# Nanobody variants against a DUF1905 protein

The target is a DUF1905 domain-containing protein from Novosphingobium.

Target sequence: MSEREEVTFTGKVWIWQARSGEKPMRWFFVSITGAPAAELKLASLGLTAGFGSLAVRATIGTTTWRTSIFPQRETGGWLLPLKAQVRKREKIEEGSQINVSLEI

Starting nanobody (VHH), numbered sequentially along the chain: EVQLVESGGGLVQPGRSLTLSCAASGSLSDDYVVGWYRQAPGKQRELVAAILAGVINYADSVKGRFTISRDNAKNSIYLQMNSLRPEDTALYYCARADIDDPGNVYWGQGTQVTVSS

A model of the two together, with the target as the first chain:
């Protein structure tokens, strides 16, 4: 039996995009703050990988996938990138409120 | 497979500036986190600065002095290093990882920066 730590939170999906003269580059994220972020920080001790990332198994709705969360050092929080296939499957758009479960 | 080539290192006096460049052979698409690491003699490699999309993280020791940037049209990232100090002496590596697999970091060969009188 796996004894993995699980952290759940609700977040609002937001977009980062570079402003360029041709085609903006867009990324979809949900931010992790507050108590969930503190839990993830503690769970990450000794487990981080490149760029301070933490490998997780994420679940939104019926979709579970492996990904990583990345620190946002200015806020003490974390960022979860949302891939296009996950967004398509779960019908996620900018501003969507989503419930997320992360397993470490 | 991406190849990363760093340039711009050298010997400079304390307080001076250098700009490091990193050219990538492949795309620096949305799927990558990119940045700079450094390794001083006898020390472990440490993260200096990283970009994930528009989110930038700096090591505390360089915040306010170094600026990372990316030019997607040139498949390049840069590190502007101002107010250089002797403790910034290190081999500087450009680095990239897939967001889905950041434990597998791709490194360049490194460019040496030496800050000395």
């Amino acid at each position: 039996m796996s004894e993995r730590e699980e952290v759940t939170f609700t977040g609002k999906v937001w977009i980062w995009q570079a402003r360029s003269g041709e085609k903006p580059m867009r990324w979809f994220f949900v931010s992790i703050t507050g108590a969930p972020a503190a839990e993830l920080k503690l769970a990450s001790l000794g487990l981080t990988a490149g760029f301070g990332s933490l490998a997780v198994r994420a679940t939104i709705g019926t979709t579970t996938w492996r990904t990583s969360i990345f620190p946002q050092r200015e806020t003490g929080g974390w960022l979860l990138p949302l891939k296009a296939q996950v967004r398509k499957r779960e019908k996620i758009e900018e501003g969507s409120q989503i419930n997320v479960s992360l397993e470490i | 497979e991406v190849q990363l080539v760093e340039s711009g290192g050298g010997l400079v006096q304390p307080g001076r500036s250098l700009t490091l460049s990193c050219a990538a052979s492949g795309s620096l698409s949305d799927d990558y986190v990119v940045g700079w690491y450094r390794q001083a003699p006898g020390k472990q490699r440490e993260l200096v600065a990283a970009i994930l999309a528009g989110v930038i993280n700096y090591a505390d020791s360089v915040k306010g002095r170094f600026t990372i940037s990316r030019d997607n049209a040139k498949n390049s990232i840069y590190l502007q290093m101002n107010s250089l100090r002797p403790e910034d002496t290190a081999l500087y590596y450009c680095a990239r990882a897939d967001i889905d697999d950041p434990g597998n970091v791709y490194w360049g060969q490194g460019t040496q920066v030496t800050v000395s009188s």

All structures and binding outcomes here are computational predictions, and none comes from an assay.

## 1. G35L and G54Y

The binder's Gly35 in CDR1 grazes target Phe51, and its Gly54 in CDR2 grazes target Trp16. With both mutated, predicted binding is far weaker, so the starting design remains the parent sequence. The variant has no reliable pose. One or both sites may lack room for a large side chain.

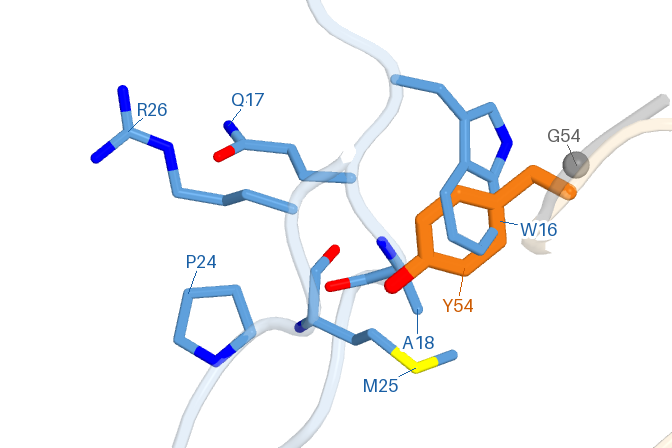
G54Y overlaid on the parent's pose near target Trp16 and Met25, with the old residue gray, the new one orange and the target blue. Here and below, any dashes link polar atoms that lie close in one sampled model; the text goes by what most predictions agree on, which may be fewer bonds.

## 2. A53V and G54I

Binder Ala53 rests against target Trp16, Trp27 and Phe29, while Gly54 only brushes Trp16. The pair scores below the parent sequence and is dropped. Val53 keeps the tryptophans and Ile54 meets Trp16 and Phe29, but binder Leu52, Val55 and Asn57 lose contacts with target Phe70, Leu79 and Pro71, respectively. The branched side chains may displace CDR2.

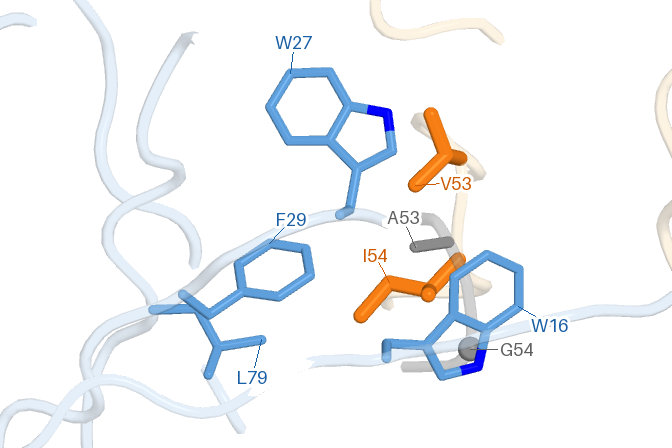
A53V and G54I beside target Trp16, Trp27, Phe29 and Leu79.

## 3. V33R and A53L

Val33 in CDR1 lies against target Phe51 and Phe70, and Ala53 faces the target's Trp16, Trp27 and Phe29. The calculation strongly disfavors these mutations, and neither is kept. No dependable complex emerges. A charge among aromatic rings, crowding at position 53, or both could be responsible.

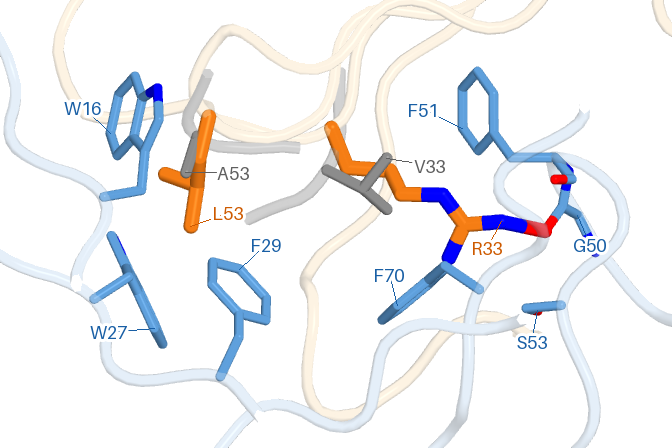
V33R and A53L with target Trp16, Trp27, Phe51 and Phe70.

## 4. G35V and P102Y

Binder Gly35 sits at the edge of target Phe51. Pro102 in CDR3 contacts target Ser53 and Ser68 and shares a backbone hydrogen bond with target Gly50. Predicted binding is greatly reduced, and the parent sequence stands. The variant cannot be placed confidently, perhaps because valine crowds Phe51 or because CDR3 relies on proline for its shape.

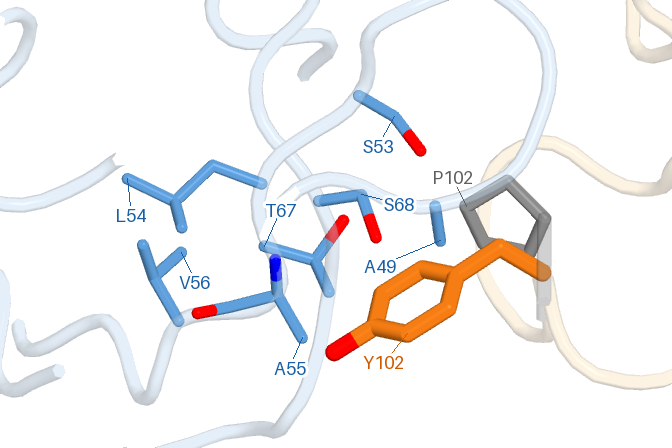
P102Y overlaid on the parent's pose near target Ser53 and Ser68.

## 5. L52R and G54Y

In CDR2, Leu52 leans on target Phe29 and Phe70, and Gly54 skims target Trp16. This variant scores far below the parent sequence and is set aside. Its pose is uncertain. Arginine may suit the aromatic surface poorly, although G54Y, shared with round 1, could also account for the loss.

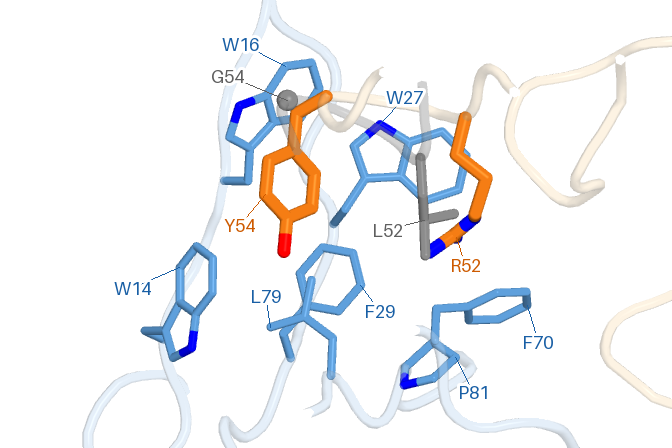
L52R and G54Y with target Trp16, Phe29 and Phe70.

## 6. N57G and A97S

Asn57 in CDR2 hydrogen-bonds to the backbone of target Pro71 and Arg73, while Ala97 in CDR3 touches target Phe51. Predicted binding is much weaker, so both original residues stay. No convincing pose is found. Glycine cannot supply asparagine's side-chain bonds, and serine adds polarity beside a phenyl ring, so either could be costly.

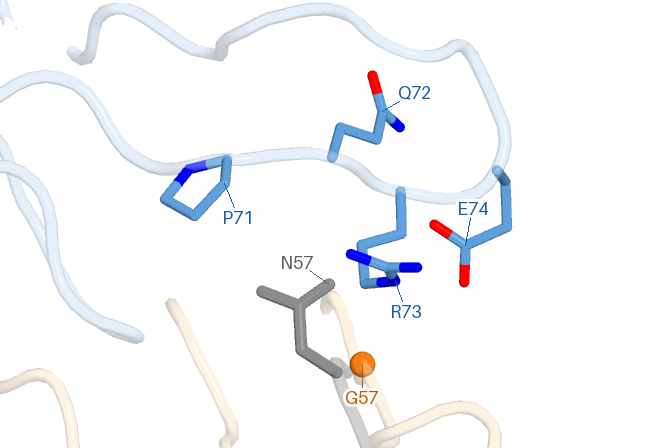
N57G beside target Pro71, Gln72 and Arg73.

## 7. G103D

Gly103 in CDR3 makes only glancing contact with target Ala49 and Gly50. Aspartate is disfavored by the calculation and is not retained. It hardly reaches Ala49, while binder Asn72, Ile99 and Pro102 lose contact with target Met25, Pro81 and Ser53, respectively. A charge without a partner may unsettle the loop.

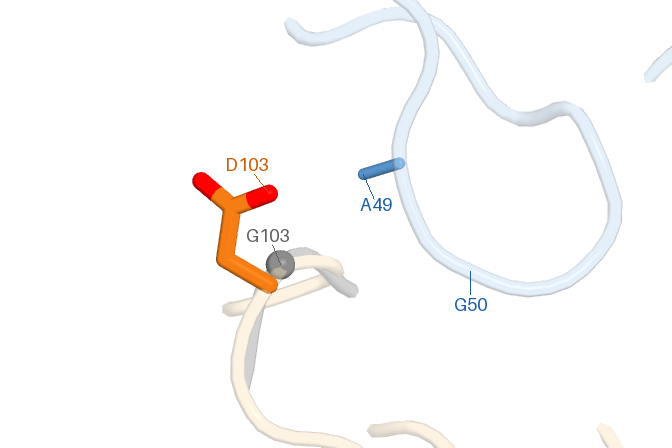
G103D next to target Ala49 and Gly50.

## 8. G103L

The same binder glycine, at the fringe of target Ala49 and Gly50, becomes leucine. Predicted binding is essentially unchanged, and the parent sequence keeps Gly103. Leu103 settles against Ala49, with contacts gained and lost elsewhere. The site evidently accepts a side chain, suggesting that aspartate's chemistry mattered more than its size.

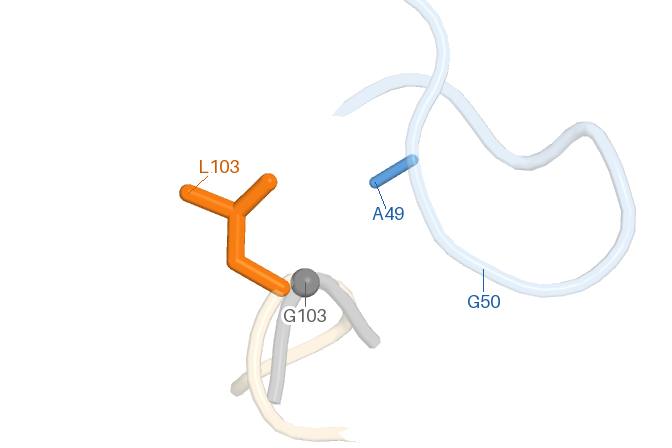
G103L next to target Ala49 and Gly50.

## 9. A53P

This round mutates only binder Ala53, which contacts the target's Trp16, Trp27 and Phe29. Predicted binding is stronger, and A53P enters the parent sequence. Proline touches the same rings. Binder Asp31 gains target Met25 and Trp27, and binder Val55 gains target Gln72, though some other contacts lapse. The compact, nonpolar ring may hold CDR2 in a suitable shape.

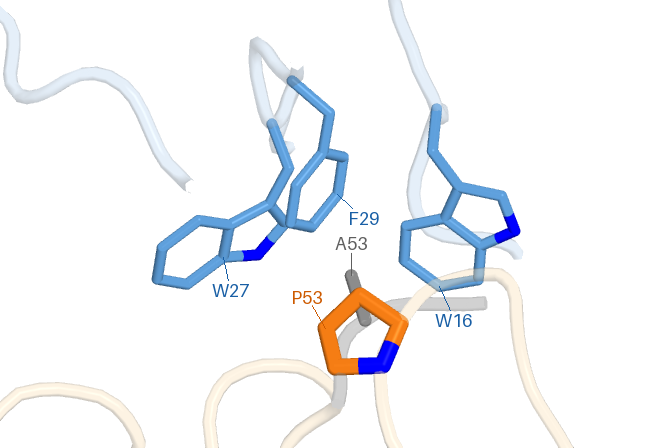
A53P with target Trp16, Trp27 and Phe29.

## 10. V33E and A50G

Binder Val33 and Ala50, the latter in CDR2, both press against target Phe51, and Val33 also meets target Phe70. The variant scores far below the parent sequence and is discarded. Glu33 hydrogen-bonds to target Ser53 and the Phe51 backbone but leaves Phe70, and Gly50 scarcely reaches Phe51. The new bonds probably cannot repay burying a charge and thinning the nonpolar contact.

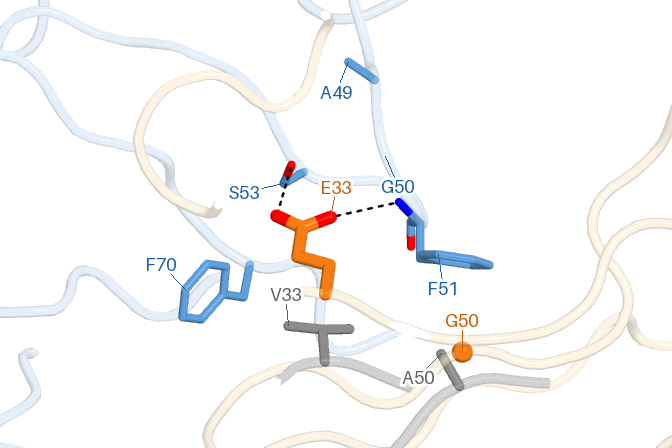
V33E and A50G with target Phe51, Ser53 and Phe70.

## 11. N57D and Y58F

In CDR2, Asn57 bonds to the backbone of target Pro71 and Arg73, and Tyr58 lightly touches Arg73. Predicted binding is sharply reduced, and neither mutation carries forward. Asp57 forms a salt bridge with Arg73, and the Phe58 backbone hydrogen-bonds to that residue, but asparagine's bonds disappear. Together with round 6, this suggests that position 57 needs a hydrogen-bond donor, though neither round isolates it.

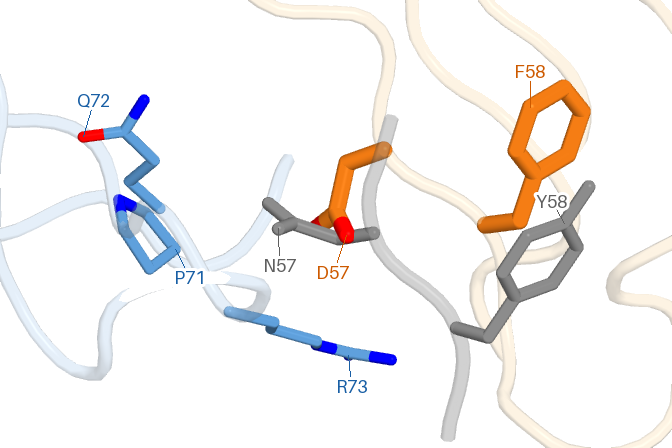
N57D and Y58F beside target Pro71, Gln72 and Arg73.

## 12. P53T

Threonine replaces the binder proline nestled against target Trp16, Trp27 and Phe29. It is heavily disfavored by the calculation, so Pro53 stays. Thr53 retains those neighbors and adds a backbone hydrogen bond to Trp16, but the pose shifts and the Asp31 and Val55 contacts gained in round 9 vanish. Proline's value may lie in positioning the rest of the binder.

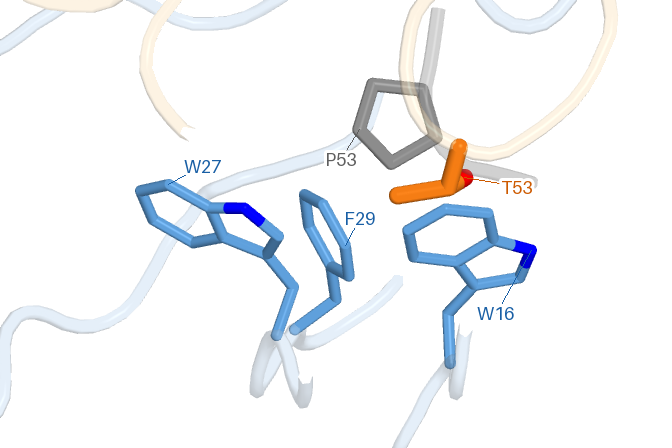
P53T with target Trp16, Trp27 and Phe29.

## 13. D31R and D100F

Asp31 in CDR1 contacts target Met25 and Trp27, while Asp100 in CDR3 only just reaches target Lys83 in this parent sequence. Predicted binding is improved, and both mutations are adopted. Arg31 keeps the same partners, and Phe100 lies against target Trp27, Pro81 and Lys83. The added aromatic surface is a plausible cause, but its effect cannot be separated from arginine's.

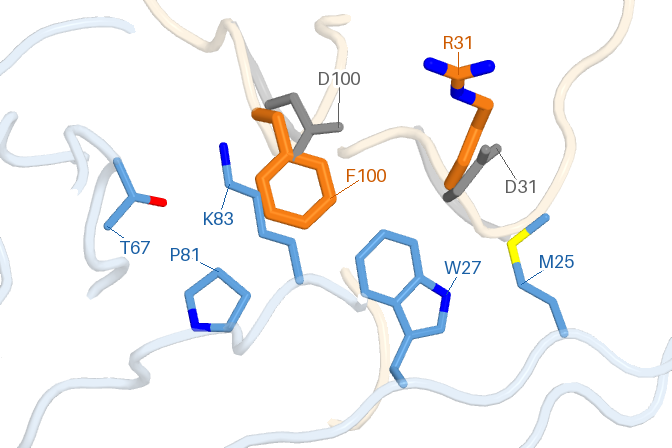
D31R and D100F with target Met25, Trp27, Pro81 and Lys83.

## 14. S29D and R96Y

Ser29 in CDR1 has marginal contact with target Met25, as does Arg96 in CDR3 with target Phe51. The pair scores above the parent sequence and is carried forward. Both new residues remain peripheral, while binder Asp30 gains Met25 and binder Arg31 loses target Trp27. These small changes do not explain the gain.

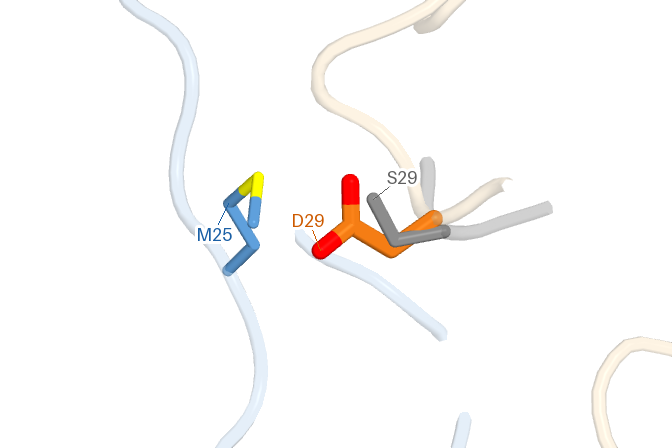
S29D near target Met25.

## 15. L52F

Binder Leu52 now rests on target Phe70. With phenylalanine in its place, predicted binding is weaker, and leucine is retained. Phe52 touches the same partner and adds no other. The contacts show no clear cause, although the larger, flatter side chain may fit less well.

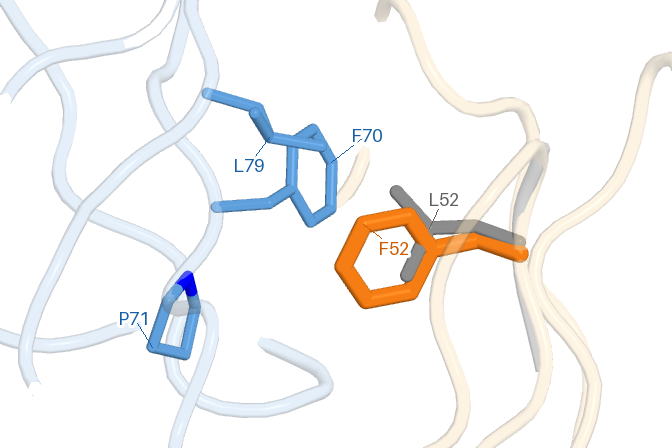
L52F with target Phe70, Pro71 and Leu79.

## 16. Y96E

Binder Tyr96, on the margin of target Phe51, becomes glutamate. The calculation disfavors the mutation, leaving the parent sequence intact. Glu96 is equally peripheral, but the contact changes at binder Asp30 and Arg31 from round 14 reverse. Position 96 may therefore act indirectly, by supporting the binder's loops.

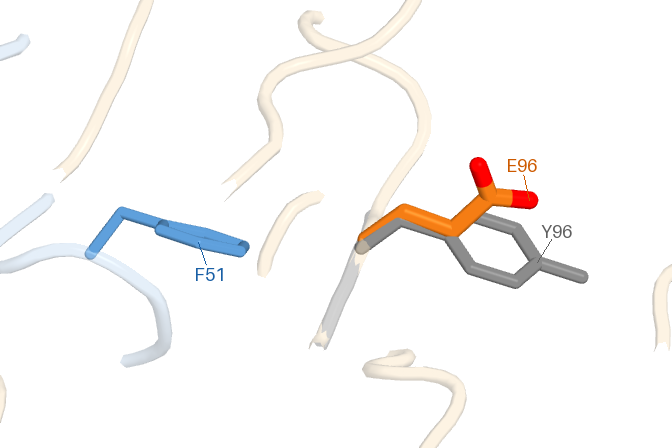
Y96E near target Phe51.

## 17. R31D and V105I

Binder Arg31 lies along target Met25, and Val105 in CDR3 touches target Phe51. Predicted binding is reduced, and the pair is dropped. Asp31 only skims target Lys23, Met25 and Trp27. Ile105 adds target Gly50, but binder Val33 loses target Phe70 and binder Ala50 loses Phe51. Looser CDR1 contact or crowding around Phe51 could be responsible.

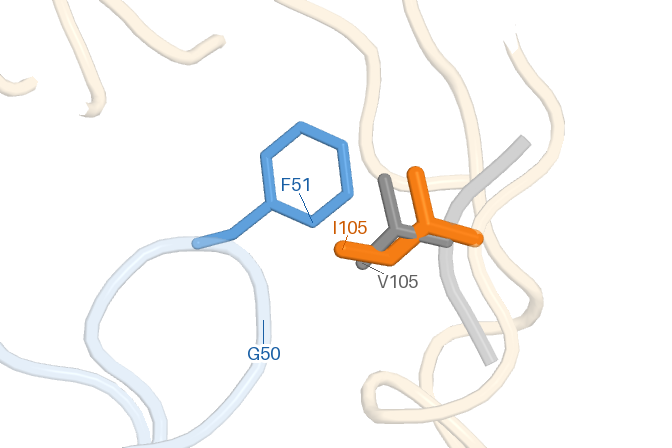
V105I beside target Gly50 and Phe51.

## 18. D29P

Binder Asp29 makes only faint contact with target Met25. The proline variant scores below the parent sequence and is not kept. Pro29 has no lasting target contact. Despite some gains elsewhere, binder Asp30 and Arg31 both leave Met25, and Asp30 loses its backbone hydrogen bond to target Trp27. Proline probably constrains this part of CDR1 unfavorably.

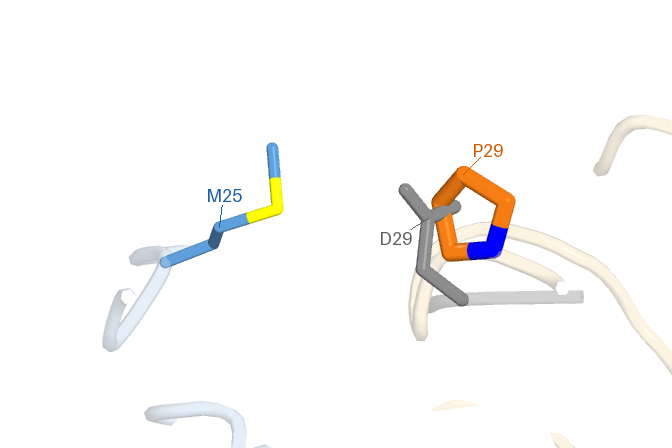
D29P near target Met25.

## What the predictions favor

The best design is the round 14 variant, carrying S29D, D31R, A53P, R96Y and D100F. Its predicted binding is far stronger than the starting design's, and its interface is modelled with confidence.

Final sequence: EVQLVESGGGLVQPGRSLTLSCAASGSLDDRYVVGWYRQAPGKQRELVAAILPGVINYADSVKGRFTISRDNAKNSIYLQMNSLRPEDTALYYCAYADIFDPGNVYWGQGTQVTVSS

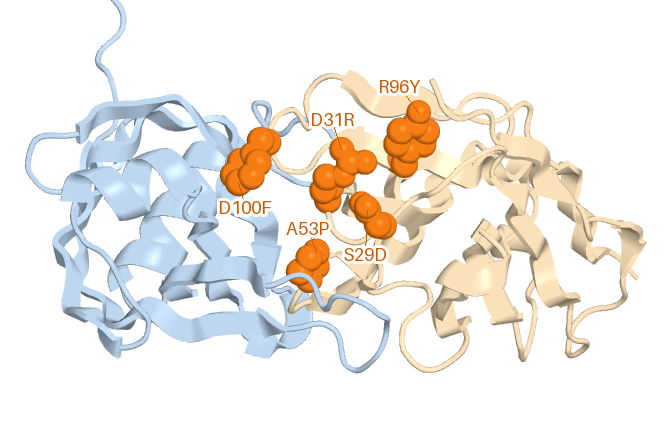
The final complex, with the target pale blue, the binder pale orange and side chains that differ from the start as orange spheres.

The predictions favor a close nonpolar fit around the target's aromatic residues. Target Phe51 is surrounded by binder Val33, Tyr37, Leu47, Ala50, Ala95, Ala97 and Val105, while binder Leu52 and Ile99 cover target Phe70. Proline is the preferred residue tested at binder position 53, against target Trp16, Trp27 and Phe29. The best design also has aromatic residues at 96 and 100, with Phe100 spanning target Trp27, Pro81 and Lys83.

The favored polar contacts include hydrogen bonds from binder Tyr37, Asn57 and Pro102 to the target backbone, the Asp30 backbone bond to target Trp27, and the Asp60 salt bridge to target Arg73.

Single mutations argue against Pro29, Phe52, Thr53, Glu96 and Asp103 in the binder. Paired mutations suggest, less certainly, avoiding bulk at Gly35 and Gly54, charge at 33 and 52, and replacement of Asn57. Across these variants, the calculation favors preserving the existing fit over trading it for a new hydrogen bond or salt bridge.